# Mutating a nanobody against a DUF1318 protein

The target is a DUF1318 domain-containing protein from Gammaproteobacteria: MSLRKVLTTALLATTLSLPVAAMSLNEAMSSLAQAKSAGLVGEMSNGYLGVVKNEGSASEIAQLINEARKKEYQALAKKNGITLNDIEKMAGQKAQEKTPAGQYININSTWKKK

The starting nanobody, numbered sequentially along its chain: QVQLQESGGGLVQAGGSLRLSCAASGGTDDIIRMAWFRQAPGKAREFAAGIDLMGLSPDYEDSVKGRFTISRDNAKNTMYLQMNSLKPEDTAVYYCAAIVDIDAWGGLKESDYNYWGKGTQVTVSS

Co-folded model of the target and the binder:
């Protein structure tokens, strides 16, 4: 038996550790309402989603949407001549105000069910 | 000044689908949010769906969630409302509206919106 056959098999085994296809932004956006209703993610005062309970795709949903939110906040800040921090605070206040009863918001680093 | 023109309304049977369009023209670079409001006969005009500049986290009124999908094509300055599983209670004049004032960003109230279309009739028969 040639040593090359064993090495080739070992290299193919290491490719089995490649990650599965990541969730798309569109998939994260479609899942957000259910993730909020299930108490997995909530709205922080800085305009970004936080993970309330790290189950299922909660962390990936929050990460994808937060990256996209940041791009939107940067565009609005530039367009309106205000700081990114000001937009983030405005977005956080509006998102928490819009959060329905039974879903989570973060106030002073504490998760509260509205 | 921003001008908004709705299209795609009409008569459809319950369970059917329609796609509304709203073409924006004029100072479209100032638009930061677009929305659909609807006014059923004898009722106040109410928020149905809204979408911000990049289309993240669209807002939906509870009775349309899961059935309506709002989207926008910024290259065409056009917003869409895909309406599926239509019910007779969806019968209304549908108005396109836009926000240009950052203080009203993300708004859900009629008073938050600076510019309005003339509306398009949607009629859902039983």
């Amino acid at each position: 038996m040639s040593l090359r056959k064993v090495l080739t098999t070992a290299l193919l085994a290491t490719t089995l550790s490649l990650p599965v296809a990541a969730m798309s932004l569109n998939e994260a956006m479609s899942s957000l309402a259910q993730a909020k209703s299930a108490g997995l993610v909530g709205e922080m005062s800085n305009g970004y989603l936080g993970v309330v309970k790290n189950e299922g795709s909660a962390s990936e949903i929050a990460q994808l949407i937060n990256e996209a939110r940041k791009k939107e906040y940067q565009a609005l800040a530039k367009k309106n001549g205000i700081t990114l921090n000001d937009i983030e605070k405005m977005a956080g206040q509006k998102a928490q105000e819009k959060t329905p009863a039974g879903q989570y918001i973060n106030i002073n680093s504490t998760w509260k069910k509205k | 000044q921003v001008q908004l023109q709705e299209s795609g309304g009409g008569l459809v049977q319950a369970g059917g689908s329609l796609r509304l369009s709203c073409a924006a023209s004029g100072g479209t670079d100032d638009i930061i949010r677009m929305a659909w409001f609807r006014q059923a006969p004898g009722k106040a005009r109410e928020f149905a769906a809204g979408i911000d500049l990049m289309g993240l986290s669209p807002d939906y009124e509870d009775s349309v969630k899961g059935r309506f999908t709002i989207s926008r094509d910024n290259a065409k300055n056009t917003m869409y409302l895909q309406m599926n599983s239509l019910k007779p209670e969806d019968t209304a004049v549908y108005y396109c509206a836009a926000i240009v004032d950052i203080d009203a960003w993300g708004g859900l109230k009629e008073s938050d919106y600076n510019y309005w279309g003339k509306g398009t009739q949607v009629t859902v028969s039983s």

All structures and outcomes here are computed predictions about the interface, not measurements.

## Step 1. What do Asp29→Glu and Gly55→Leu do to the binder?

They make it more likely to bind, by the model, and this design becomes the incumbent, the base for further mutations. The pose shifts. Where glycine offered no side chain, Leu55 lies against target Arg69, Tyr73 and Ala95, with a backbone hydrogen bond to Arg69. Position 29 loses its hydrogen bond to target Lys79, but binder Asp30 and Asp52 gain salt bridges to target Lys79 and Lys98, respectively. Added nonpolar contact plausibly helps, though neither mutation is tested alone.

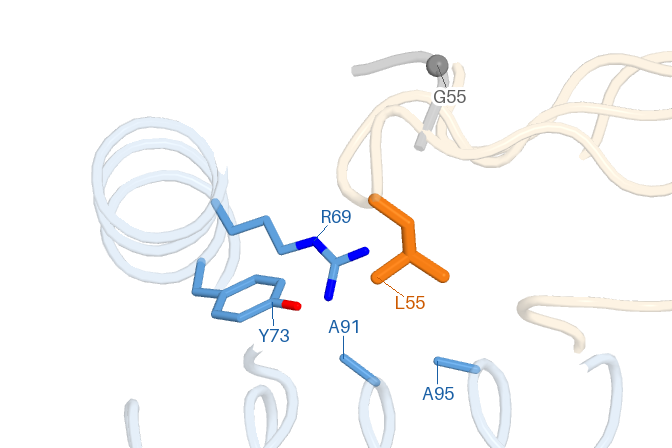
Gly55→Leu near target Arg69 and Tyr73, with the old binder laid onto the new pose (old residue gray, new orange, target blue). Only one of the repeated predictions is pictured each time, with dashes for its possible hydrogen bonds; the text goes by what most predictions agree on, which may be fewer bonds.

## Step 2. How do Asp52→His and Leu55→Ile fare?

The model rates binding less likely, so the incumbent stays. His52 loses the salt bridge to target Lys98, as does binder Asp59. Ile55 keeps target Arg69 and Tyr73 but misses Ala95, perhaps because it branches closer to the backbone.

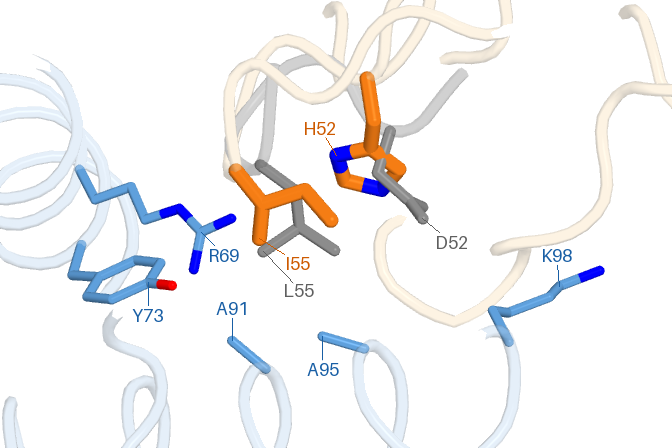
Leu55→Ile and Asp52→His, with target Arg69, Ala95 and Lys98.

## Step 3. What comes of Asp52→Asn, Ile102→Pro and Gly106→Glu?

Predicted binding is about as likely as before, and none is kept. Asn52 gives up target Lys98, and Pro102 leaves target Leu76 and Met90. Glu106 now rests against that lysine, and the binder's framework gains contacts, which may compensate.

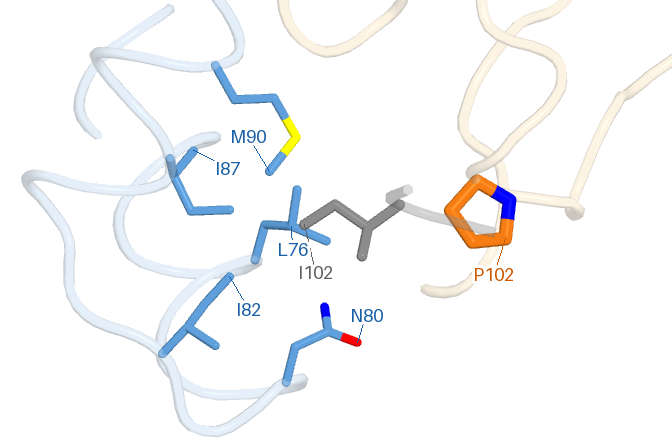
Ile102→Pro, with target Leu76, Ile87 and Met90.

## Step 4. What about Ile32→Trp and Asp52→Gln?

This variant is less likely to bind, by the model, and is dropped. The larger Trp32 reaches target Leu76 and Met90, but both salt bridges to target Lys98 disappear and binder Leu55 leaves target Tyr73. The extra aromatic surface apparently cannot offset the other changes.

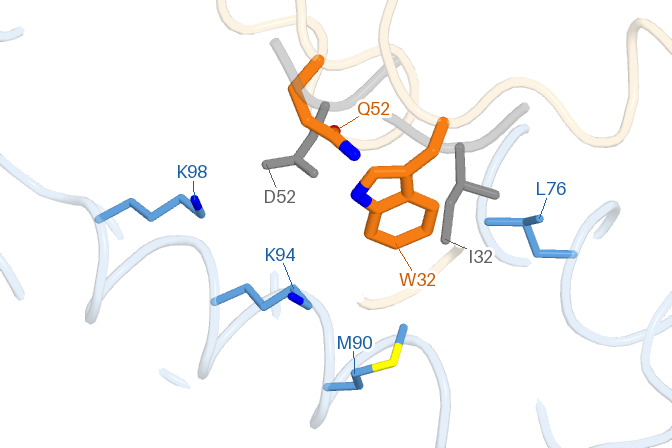
Ile32→Trp and Asp52→Gln, with target Leu76, Met90 and Lys98.

## Step 5. Where do Asp52→Trp, Leu55→Arg and Gly106→Phe lead?

Binding becomes far less likely in the model, and the incumbent stands. The variant cannot be placed reliably, so no new contacts explain this. One possibility is that Arg55 brings positive charge against target Arg69, where leucine used to sit.

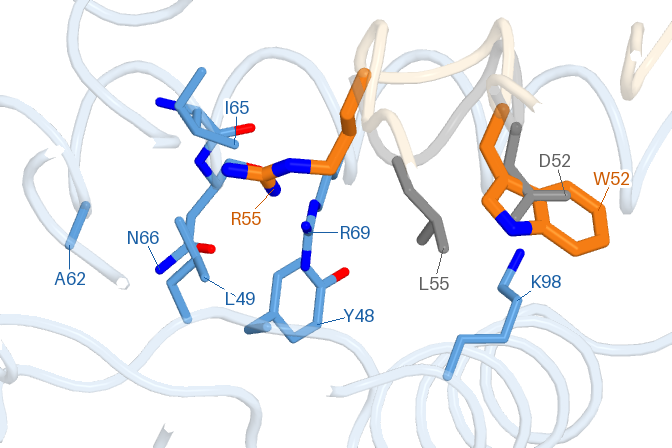
Leu55→Arg and Asp52→Trp laid onto the incumbent's pose, with target Ile65, Arg69 and Lys98.

## Step 6. What follows from Met54→Gln, Ser57→Ile and Asp59→Trp?

The model finds this design far less likely to bind, and it is discarded. Its pose is also uncertain. The mutations may disrupt Met54's contacts with target Glu72, Tyr73 and Leu76, Ser57's hydrogen bond to target Lys36, and Asp59's pairing with target Lys98.

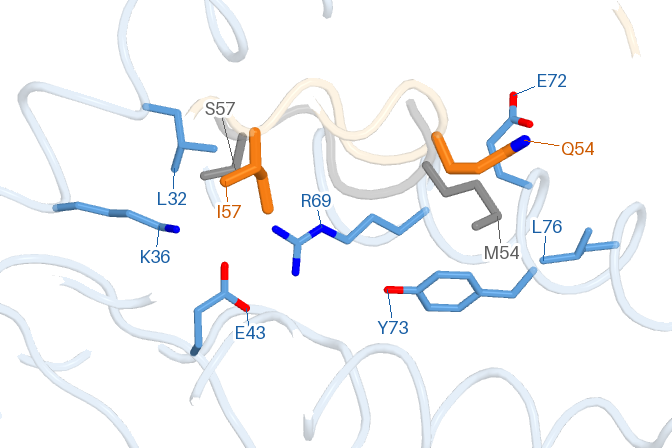
Ser57→Ile and Met54→Gln laid onto the incumbent's pose, with target Lys36, Tyr73 and Leu76.

## Step 7. How do Met54→Leu, Leu56→Gln and Ile102→Tyr compare?

They leave the modelled likelihood of binding about level and are not adopted. Leu54 retains target Glu72 and Leu76, Gln56 adds target Ile65, and Tyr102 covers the same residues as isoleucine. Largely preserved packing may explain the tie, despite the loss of binder Asp59's salt bridge.

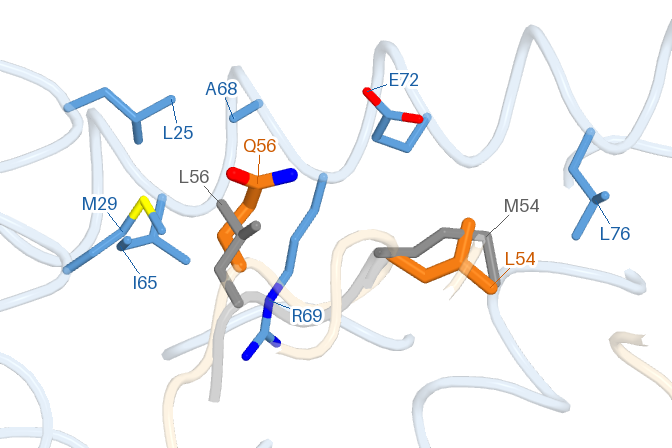
Leu56→Gln and Met54→Leu, with target Met29, Ile65 and Leu76.

## Step 8. What happens with Leu55→Glu and Asp59→Gln?

By the model, binding is far less likely, so both are rejected. Glu55 forms a salt bridge to target Lys98 as position 59 loses one, but it no longer lies against target Arg69 and Tyr73. New polar bonds seem a poor trade for leucine's packing, though Gln59 may share the blame.

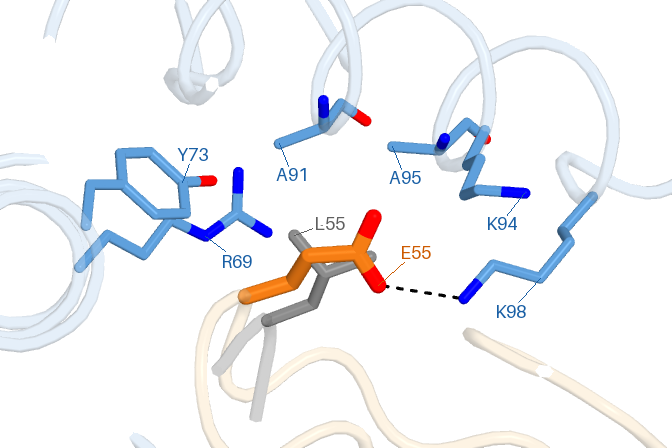
Leu55→Glu, with target Arg69, Ala95 and Lys98.

## Step 9. What is the effect of Arg33→Thr, Asp52→Trp and Trp105→Leu?

The predicted chance of binding falls, and the incumbent remains. Thr33 removes a positive charge near target Lys98, but Trp52 can only lean on the lysine that aspartate paired with. Leu105 touches target Lys94 instead of Leu76, Met90 and Ala91. Any relief from repulsion appears to be outweighed.

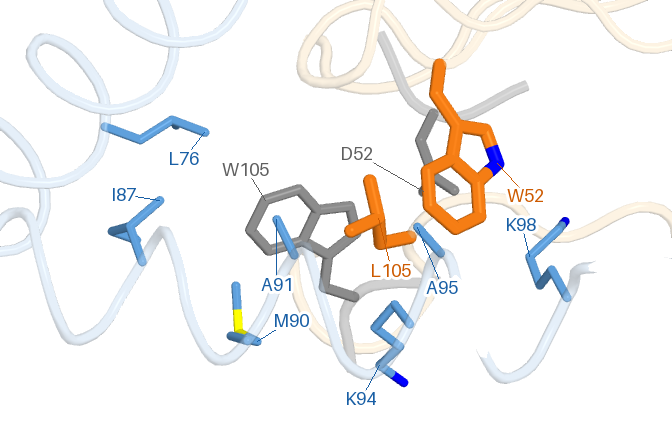
Trp105→Leu and Asp52→Trp, with target Met90, Lys94 and Lys98.

## Step 10. Where do Asp30→Gly and Leu56→Ile take the design?

It becomes far more likely to bind, by the model, and is the new incumbent. Ile56 keeps target Met29 and Ala68 and adds Ile65 and Arg69, while binder Ser71 and Arg72 engage target Asn26. Salt bridges from binder positions 30 and 59 vanish. Flexible glycine might let the binder settle more closely, but the two contributions cannot be separated.

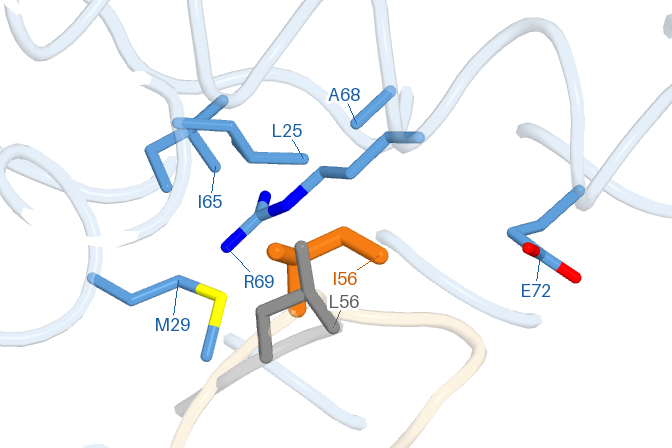
Leu56→Ile, with target Met29, Ile65, Ala68 and Arg69.

## Step 11. What do Ile51→Leu and Met54→Val bring?

Binding is about equally likely in the model, so neither is retained. Leu51 still meets target Met29, and Val54 adds target Glu72 to Tyr73 and Leu76. Neighboring residues gain packing while binder Asp52 loses its salt bridge, possibly an even exchange.

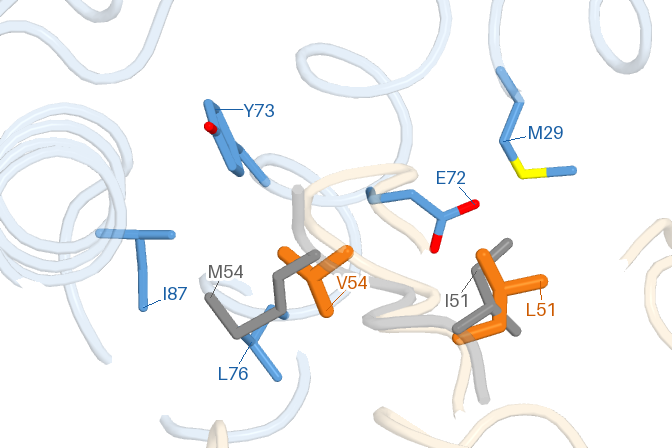
Met54→Val and Ile51→Leu, with target Met29, Tyr73 and Leu76.

## Step 12. How do Ile56→Leu, Pro58→Leu and Trp105→Asp turn out?

The model judges binding more likely, and all three enter the incumbent. Positions 56 and 58 keep their partners, while Asp105 gives up tryptophan's packing and only grazes target Lys94. Binder Met54 and Leu55 now reach target Ala91, and binder Ile102 gains target Asn80. Removing the bulky ring may make room for these aliphatic side chains.

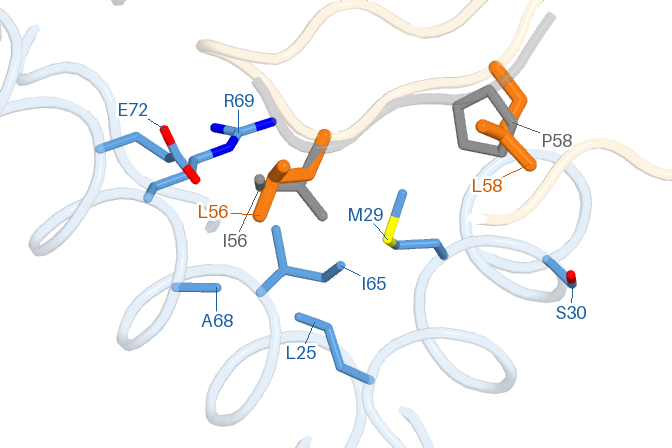
Ile56→Leu and Pro58→Leu, with target Met29, Ile65 and Arg69.

## Step 13. What results from Arg33→Val and Leu55→Val?

Together they make binding less likely, by the model, and are set aside. Val33 removes the like charge near target Lys98, but the shorter Val55 loses target Ala91 and Ala95 while holding Arg69. As in step 2, leucine's reach seems to matter.

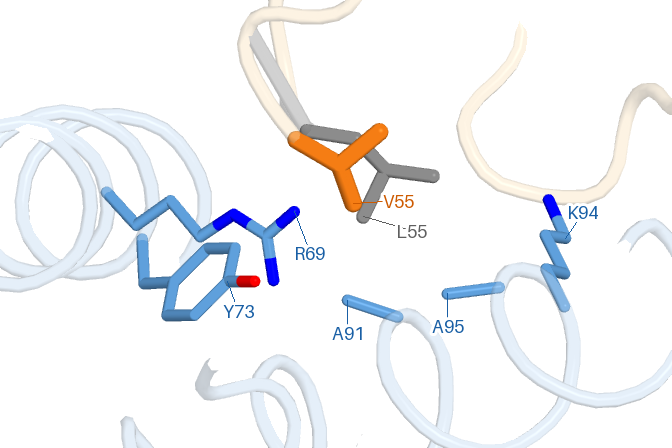
Leu55→Val, with target Arg69, Ala91 and Ala95.

## Step 14. What about Gly30→Tyr, Leu58→Tyr and Asp59→Gln?

Modelled binding is less likely, leaving the incumbent in place. Tyr30 settles against target Lys79, Tyr58 adds target Ser30, and position 59 stays unengaged. However, binder Ile51, Leu56 and Arg72 lose contacts with target Met29, Ile65 and Asn26, respectively, suggesting that the rings disturb the fit.

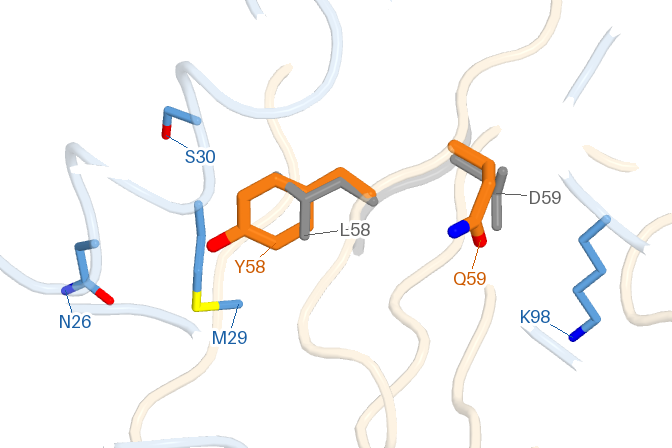
Leu58→Tyr and Asp59→Gln, with target Met29, Ser30 and Lys98.

## Step 15. How does the binder respond to Gly30→Gln and Ile32→Phe?

It is less likely to bind, according to the model, and neither is kept. Gln30 only brushes target Lys79, and Phe32 meets target Leu76 as isoleucine did. The cost may be indirect: binder Leu56 loses target Ile65, and binder Arg72 loses its salt bridge to target Glu72.

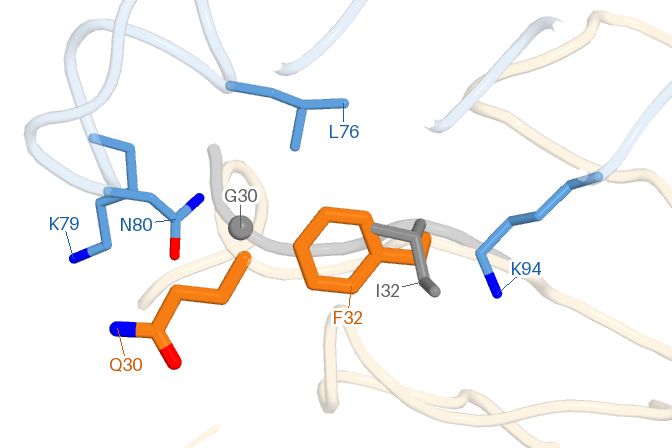
Ile32→Phe and Gly30→Gln, with target Leu76 and Lys79.

## Step 16. What do Leu58→Val, Asp103→Trp and Asp105→Ser change?

They lower the predicted likelihood of binding, so the incumbent holds. Trp103 gains a firmer contact with target Met90, but Val58 scarcely reaches target Met29 and Ser105 has no lasting partner. Shortening residue 58 may uncover nonpolar surface.

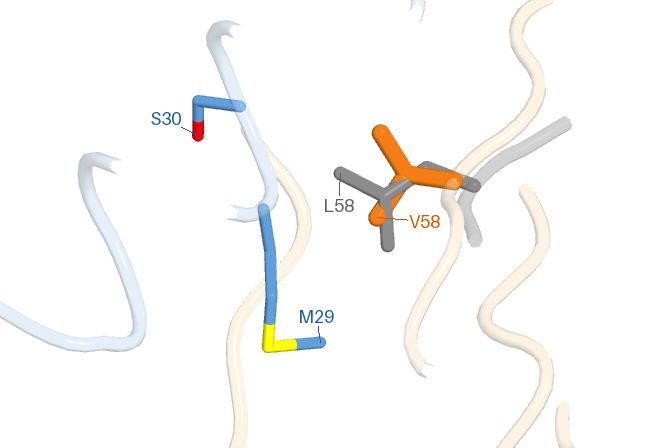
Leu58→Val, with target Met29 and Ser30.

## Step 17. What comes of Ile51→Met, Met54→Phe and Leu58→Ser?

The result is far less likely to bind, by the model, and is dropped. Met51 keeps target Met29, and Phe54 adds target Tyr73 and Lys94. Small, polar Ser58 lets go of target Met29, binder Arg72 loses its hydrogen bond to target Asn26, and binder Asp105 nears the like-charged target Glu97. Any of these could contribute.

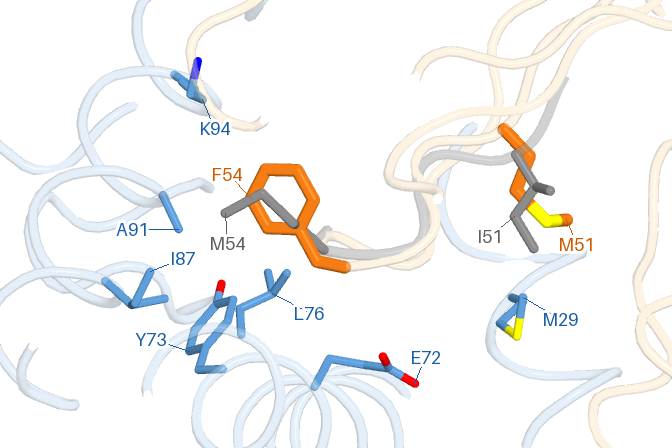
Met54→Phe and Ile51→Met, with target Met29, Tyr73 and Lys94.

## What does this target want from a binder?

The best design, from step 12, carries Asp29→Glu, Asp30→Gly, Gly55→Leu, Pro58→Leu and Trp105→Asp. By the model, it is far more likely to bind than the start.

Its sequence is: QVQLQESGGGLVQAGGSLRLSCAASGGTEGIIRMAWFRQAPGKAREFAAGIDLMLLSLDYEDSVKGRFTISRDNAKNTMYLQMNSLKPEDTAVYYCAAIVDIDADGGLKESDYNYWGKGTQVTVSS

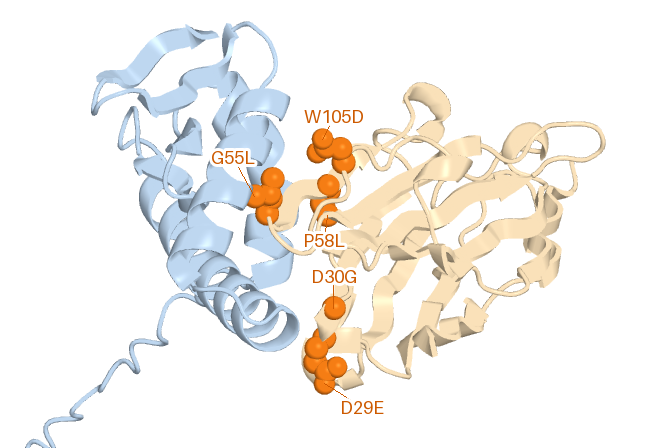
The final complex, target pale blue and binder pale orange, with side chains that differ from the start as orange spheres.

The predictions favor a largely aliphatic CDR2 loop against the target's helices, although mutations always came in groups, so individual preferences are inferred. Binder Leu55 spans target Arg69, Ala91 and Ala95, and every variant replacing it fares worse. Leucine or isoleucine at binder position 56 covers target Met29, Ile65, Ala68 and Arg69, with binder Ile51 and Leu58 also meeting that methionine. Binder position 54 suits a medium-sized nonpolar side chain beside target Leu76, and binder Ile32 and Ile102 extend the packing.

Polar contacts complete the site. Binder Arg72 engages target Asn26 and Glu72, binder Ala104 has a backbone hydrogen bond to target Lys94, and binder Asp52 pairs with target Lys98, though that bridge is sometimes lost without net cost.

The predictions argue against charged or beta-branched residues at binder position 55, against small or aromatic replacements for Leu58, and against enlarging Gly30. No step that adds an aromatic ring improves on the incumbent, so fit appears to count for more than bulk.